# Tuning a nanobody against a CENP-V/GFA domain protein

The target is a CENP-V/GFA domain-containing protein from Pseudomonadota: MEKKIEGSCLCGNVKISSDGEPQMTAVCHCKSCQKQTGTAFSIVVGVAEHSLQVEGVEFLGEFAGQGDSGSKVSRKFCKNCGSPVFSVLEAFPGAAFIKAGTLEDTSWLAPNMHMWCDASQPWISFPEDIPCFAKNPVSE

The starting binder is a nanobody (VHH): QLQLVESGGGLVQAGGSMRLSCAASGTIERMILGWHRQAPGKQRELVAKIVFRTPTYDDSVKGRFTISRDNTKNTVYLQMNSLKVEDTAVYYCAAYKLFEEEKYYWGQGTQVTVSS

Modelled complex:
Amino acid sequence: MEKKIEGSCLCGNVKISSDGEPQMTAVCHCKSCQKQTGTAFSIVVGVAEHSLQVEGVEFLGEFAGQGDSGSKVSRKFCKNCGSPVFSVLEAFPGAAFIKAGTLEDTSWLAPNMHMWCDASQPWISFPEDIPCFAKNPVSE
Amino acid sequence: QLQLVESGGGLVQAGGSMRLSCAASGTIERMILGWHRQAPGKQRELVAKIVFRTPTYDDSVKGRFTISRDNTKNTVYLQMNSLKVEDTAVYYCAAYKLFEEEKYYWGQGTQVTVSS
């Protein structure tokens, strides 16, 4: 199945696409991701930031803050519908992390790592064959 | 400039095993690491790659080859079991910085020859 990276926010005003290869497909259990998504975790597709195209930038909002590691995080969302769309993290220079829920075709989506497992909800079970990092997969 | 040096290649009979090593001159923690191979008259092809602790394999080697890494030794390994004559190739170690796709580093290659 070809990996096609195209998506939008809920209302359709913000659209994204990328011709880059996904380099990191992960489930993030950190508390910030739980709050931002309103769910137990965030699913992200990491691509090179320069490969990401954004339409509807006039609807694109930003919440700049710190992640659970203390590193700077820019969280992009649609100002009209509130959908989180992607994030840029100081901890991963050059990357944009697309929220997988914005993607039109996710038939290829198979997260192959879990991050911030120390903060995961206690009812979550982890597949045995997929790495589960206590925090980020790099040293902090 | 990151340097990669492969070792462990040589001659092996079909059905045998061999372990390749690739020593890096610097840290490999933030890198995608891989093994590629090139058979005579063929294009270089990806055999295995590893992102942090998550490996990915070409279908032709699944179940027979295992890629691993030791970040404290800045070394990546390819354990090759149940070798076939078709596995004969020059094997190359490769490293790529995450999200910086233009920064590819290659080793010089090591010959693996599988005799019947």

Numbering runs sequentially along each chain, without an antibody scheme. At the starting site, binder F99 in CDR3 lies against a mostly nonpolar patch of target strands (Q23, M24, G46, V47, A95 and F97). In CDR2, binder F52 rests on target M113, P137 and V138, while CDR1 reaches the target loop at A91 and the tail around S139. All structures and outcomes here reflect how a computational model sees the interface, and none comes from an experiment.

## 1. E29S/L98V/F99L

E29S/L98V/F99L is predicted to weaken binding. In the parent, meaning the best design so far, E29 hydrogen-bonds to target S139, L98 grazes target Q23, and F99 covers the strand patch with a backbone hydrogen bond to Q23.

The variant cannot be placed reliably, so its contacts are unknown. Losing the broad aromatic ring is a plausible cost, but any of the substitutions could be responsible. The starting design stays.

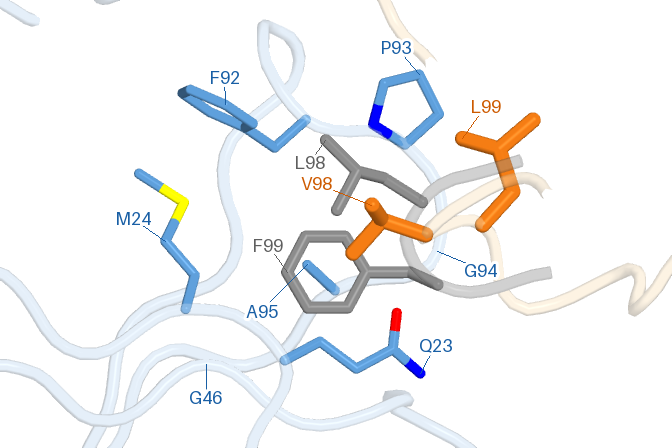
F99L and L98V, laid onto the parent's pose near target Q23, M24 and A95, with old side chains gray, new ones orange and target residues blue. Here and below, any dashes link polar atoms that lie close in one sampled model; only those that persist from model to model count as bonds in the text.

## 2. E29D

E29D leaves predicted binding about the same. The parent's glutamate hydrogen-bonds to both backbone and side chain of target S139, whereas aspartate, one methylene shorter, only brushes that residue. This suggests those bonds contribute little in this setting. The substitution is not kept.

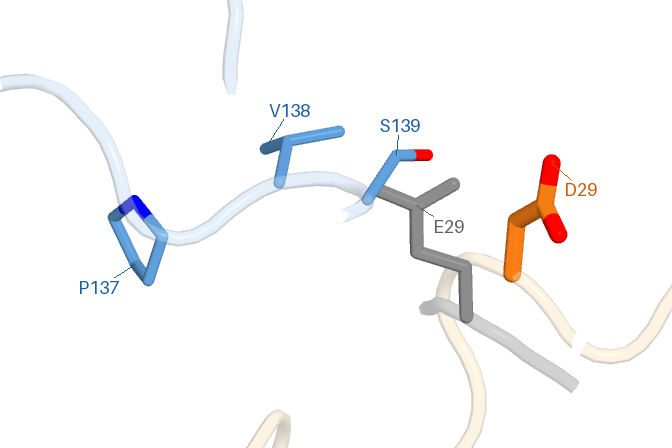
E29D beside target P137, V138 and S139.

## 3. R30L/R53K/T54S

With R30L/R53K/T54S, the nanobody is predicted to bind worse. The parent's R30 hydrogen-bonds to the backbone of target A91 and leans on V138. Binder R53 lies against target P131 and F133, and binder T54 bonds to the backbone of target N112.

No dependable arrangement emerges for the variant. Leucine cannot replace arginine as a side-chain hydrogen-bond donor, which makes R30L a suspect, although the two milder substitutions may also contribute. All are dropped.

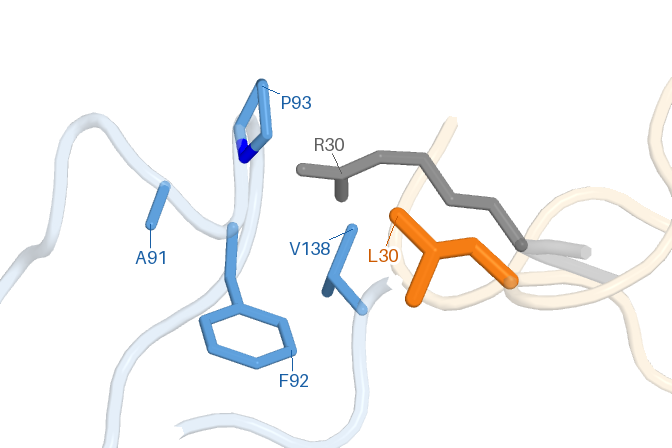
R30L near target A91, F92, P93 and V138.

## 4. E29D/R30L/R53T

E29D/R30L/R53T is also predicted to weaken binding, so the parent stands. It shortens the side chain facing target S139 and removes the arginines contacting target A91 and P131. The new contacts are uncertain. Since E29D alone is about neutral, the cost probably comes from replacing one or both arginines.

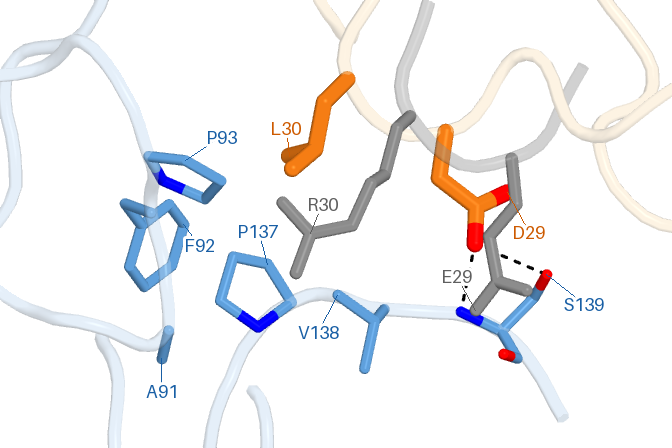
E29D and R30L with target A91, F92, V138 and S139.

## 5. V51H

V51H is predicted to bind worse than the parent. The binder's valine only skims target Q23 and M113, and the histidine variant has no trustworthy placement. A larger, more polar ring may be hard to accommodate in this background, but the contacts do not establish a cause. The parent keeps its valine.

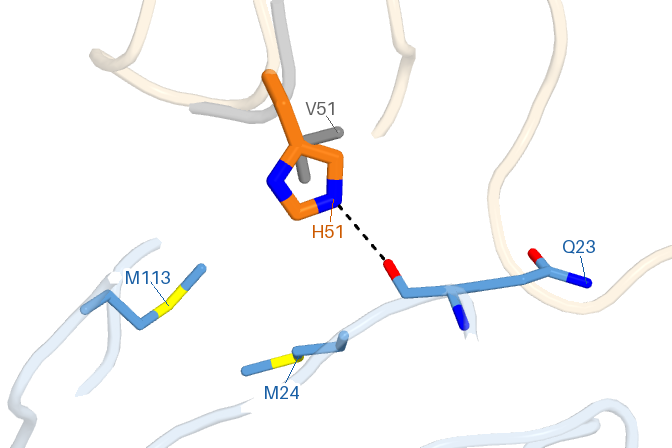
V51H near target Q23, M24 and M113.

## 6. E29D/M31Y/R53L

E29D/M31Y/R53L is predicted to strengthen binding and becomes the parent. Here binder D29 keeps both hydrogen bonds to target S139 and adds contact with V138. Binder L53 meets target P131 and F133 as arginine did, and an uncharged side chain may suit those nonpolar rings better. Neither methionine nor tyrosine at binder position 31 touches the target consistently.

Elsewhere, binder R30 gains a bond to the backbone of target S139 and binder F52 reaches target M24, while binder E101 loses its bond to target Q23. The gain cannot be assigned to any one substitution.

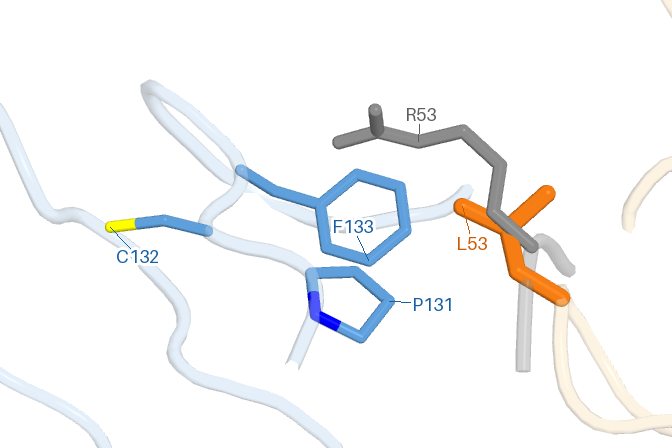
R53L beside target P131, C132 and F133.

## 7. R30L/I32Y/Y104L

Weaker binding is predicted for R30L/I32Y/Y104L, and it is set aside. The parent's R30 now bridges the target backbone at A91 and S139. By comparison, binder I32 has only a glancing contact with target Q23, and binder Y104 has no lasting one.

The variant's position on the target is unresolved. Losing the arginine bridge is the most obvious explanation, though the bulkier tyrosine or the change at 104 could also disturb the binder's loops.

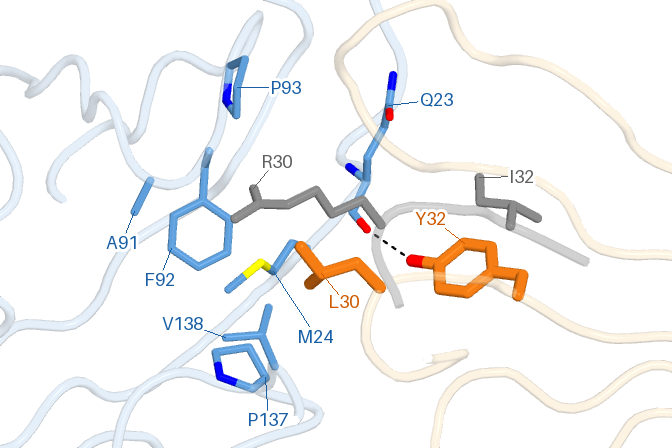
R30L and I32Y with target Q23, M24, A91 and V138.

## 8. V51H

On the current parent, V51H is predicted to strengthen binding, and it is carried forward. Where valine makes only light contact with target Q23, histidine hydrogen-bonds to that residue's backbone.

This is the same substitution that fares worse in variant 5. The backgrounds differ only by E29D/M31Y/R53L, which perhaps seats the binder so that the ring can find a partner. A result at one position can depend on the rest of the sequence.

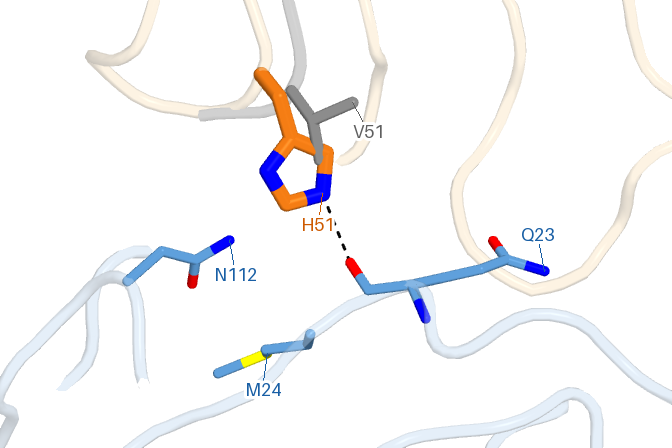
V51H near target Q23, M24 and N112.

## 9. T54S/T56D/Y104T

T54S/T56D/Y104T is predicted to bind far worse. In this parent, T54 just brushes target N112 and P131, while binder T56 and Y104 have no persistent target partners. The variant cannot be positioned with confidence.

These sparse contacts do not explain such a large loss. The residues may support the binder's loop shapes, or the added negative charge may be unfavorable. None of the substitutions is kept.

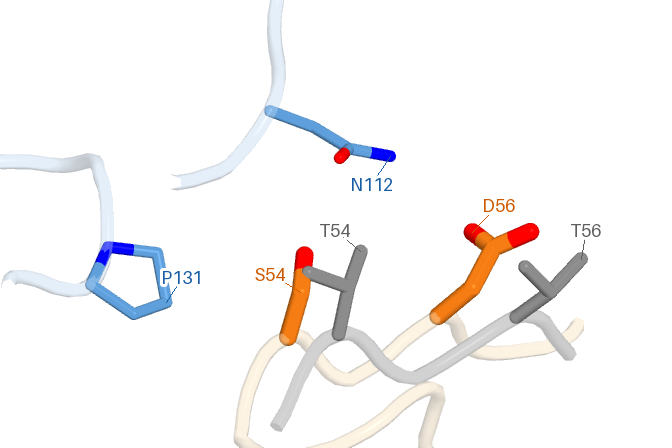
T54S and T56D with target N112 and P131.

## 10. E101D

Predicted binding is essentially unchanged by E101D. The binder's glutamate sits at the fringe of target Q23, A48 and H50, and the shorter aspartate loses steady contact altogether. Apparently there is little to lose here, and the parent retains E101.

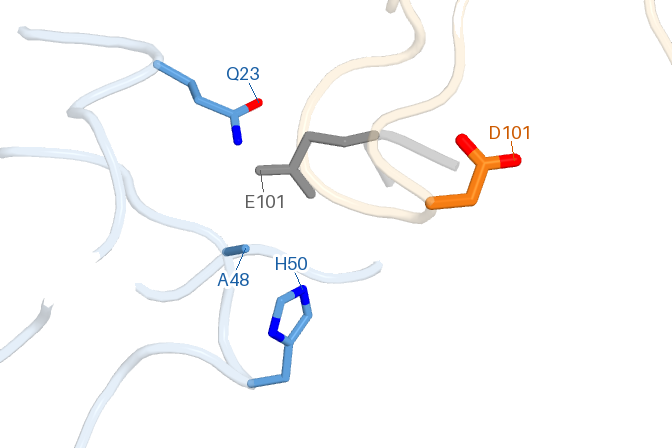
E101D near target Q23, A48 and H50.

## 11. I32T/Y96N/E101D

I32T/Y96N/E101D is predicted to bind better and takes over as parent. Binder D101 now sits against target H50 and hydrogen-bonds to it, a natural pairing of carboxylate and imidazole. Binder T32 picks up a slight contact with target Q23, while binder position 96 has no regular target contact before or after.

CDR2 changes partners too. Binder K49 forms a salt bridge with target E21, and binder H51 trades its bond to the Q23 backbone for one to E21. Binder F52 and L53 give up target P137 and F133, respectively. Because E101D alone produces no gain, I32T, Y96N or both probably help, perhaps by adjusting how the loops sit.

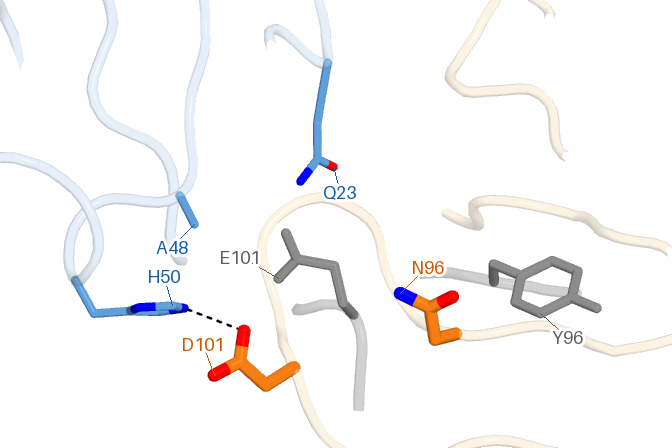
E101D and Y96N with target Q23, A48 and H50.

## 12. D29E/H51V/L53R

Restoring three starting residues with D29E/H51V/L53R is predicted to weaken binding. Binder E29 keeps the hydrogen bonds to target S139, and R53 still meets target P131, exchanging M113 for F133. Valine at binder position 51, however, cannot hydrogen-bond to target E21, and the salt bridge from binder K49 also disappears.

Disengagement from E21 is a likely cost, although it is not isolated here. The parent is unchanged.

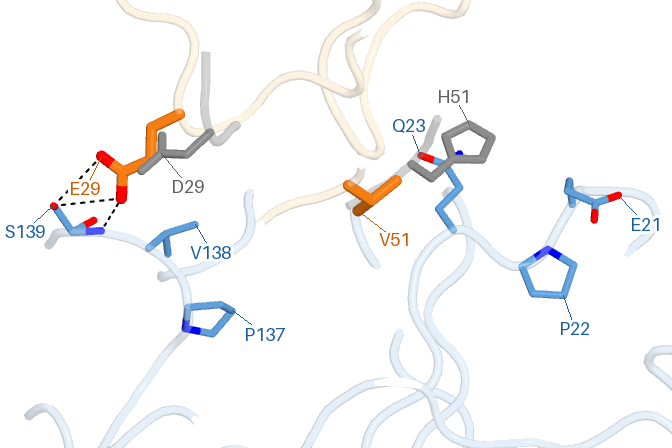
D29E and H51V with target E21, Q23, V138 and S139.

## 13. L98V

L98V is predicted to weaken binding sharply and is discarded. The local difference is small: the binder's leucine grazes target Q23 and P93, and valine grazes only Q23. Farther away, binder K49 and H51 both lose target E21, with H51 returning to the Q23 backbone.

Valine branches closer to the backbone than leucine, so it may reshape CDR3 and shift the whole binder. New nonpolar contacts with target F133 and M24 evidently do not compensate.

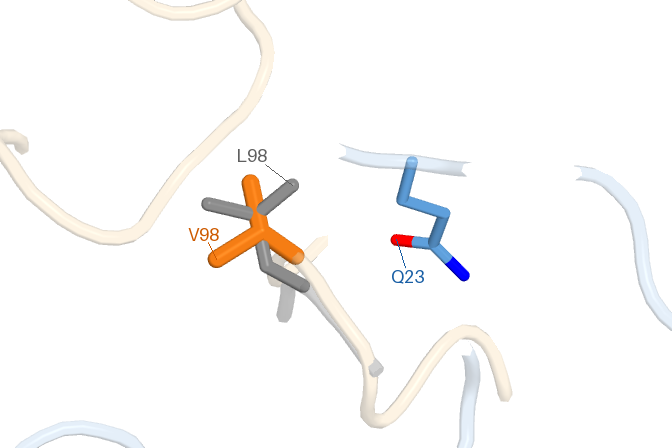
L98V beside target Q23.

## 14. D29E/R30L/H51V

Far worse binding is predicted for D29E/R30L/H51V. Binder L30 nestles against target F92 and V138, but arginine's bonds to the A91 and S139 backbones are gone. Binder E29 keeps its bond to the backbone of target S139 and loses the one to its side chain. Binder V51 has no stable contact, and K49 parts from target E21.

Polar contacts thus suffer in both CDR1 and CDR2, and nonpolar contact seems a poor replacement. The parent stays.

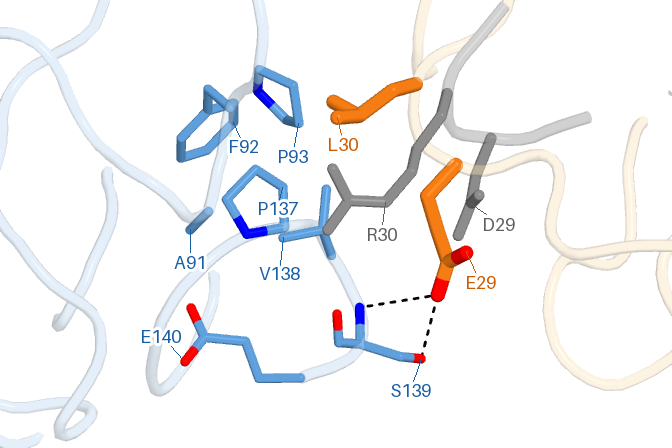
R30L and D29E near target A91, F92, V138 and S139.

## 15. R30N

R30N is predicted to bind much worse and is not adopted. Asparagine only skims target A91 and V138, making neither of arginine's backbone hydrogen bonds. Binder K49 and H51 again lose target E21.

This variant isolates position 30. Being polar is apparently not enough, and arginine's reach and charged, multi-donor tip probably help hold the binder in an orientation that also serves CDR2.

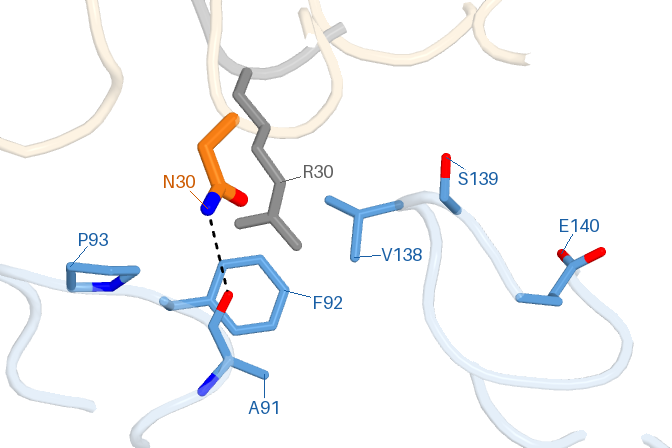
R30N near target A91, V138 and S139.

## The resulting design and the target's preferences

The best design overall is variant 11: QLQLVESGGGLVQAGGSMRLSCAASGTIDRYTLGWHRQAPGKQRELVAKIHFLTPTYDDSVKGRFTISRDNTKNTVYLQMNSLKVEDTAVYYCAANKLFEDEKYYWGQGTQVTVSS

It carries E29D/M31Y/I32T/V51H/R53L/Y96N/E101D and is predicted to bind far better than the start, with moderate confidence in the modelled interface.

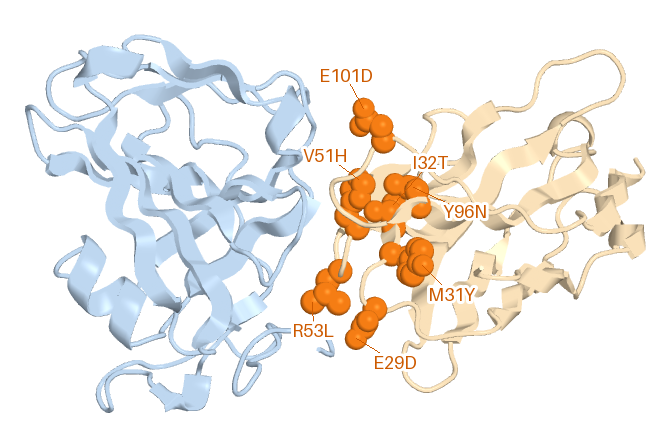
The final complex, with the target pale blue, the binder pale orange and side chains that differ from the start as orange spheres.

The predictions favor nonpolar contacts held in place by polar ones. Binder F99 covers the strand patch around target V47, A95 and F97, while binder F52 and L53 share target M113 and the surface nearby. Aromatic rings at 52 and 99 and leucine at 53 fit this picture, though none is tested alone.

Among the polar contacts, the clearest preference is for arginine at binder position 30, reaching the target backbone at A91 and S139. The favored design also has an acidic residue at 29 for target S139, K49 and H51 for target E21, T54 for target N112, and D101 for target H50. The contacts of H51 and D101 depend on the surrounding sequence.

The predictions argue against a short or nonpolar residue at binder position 30, valine at 98 and the T54S/T56D/Y104T combination. Even residues that hardly meet the target deserve care, since they may position the ones that do.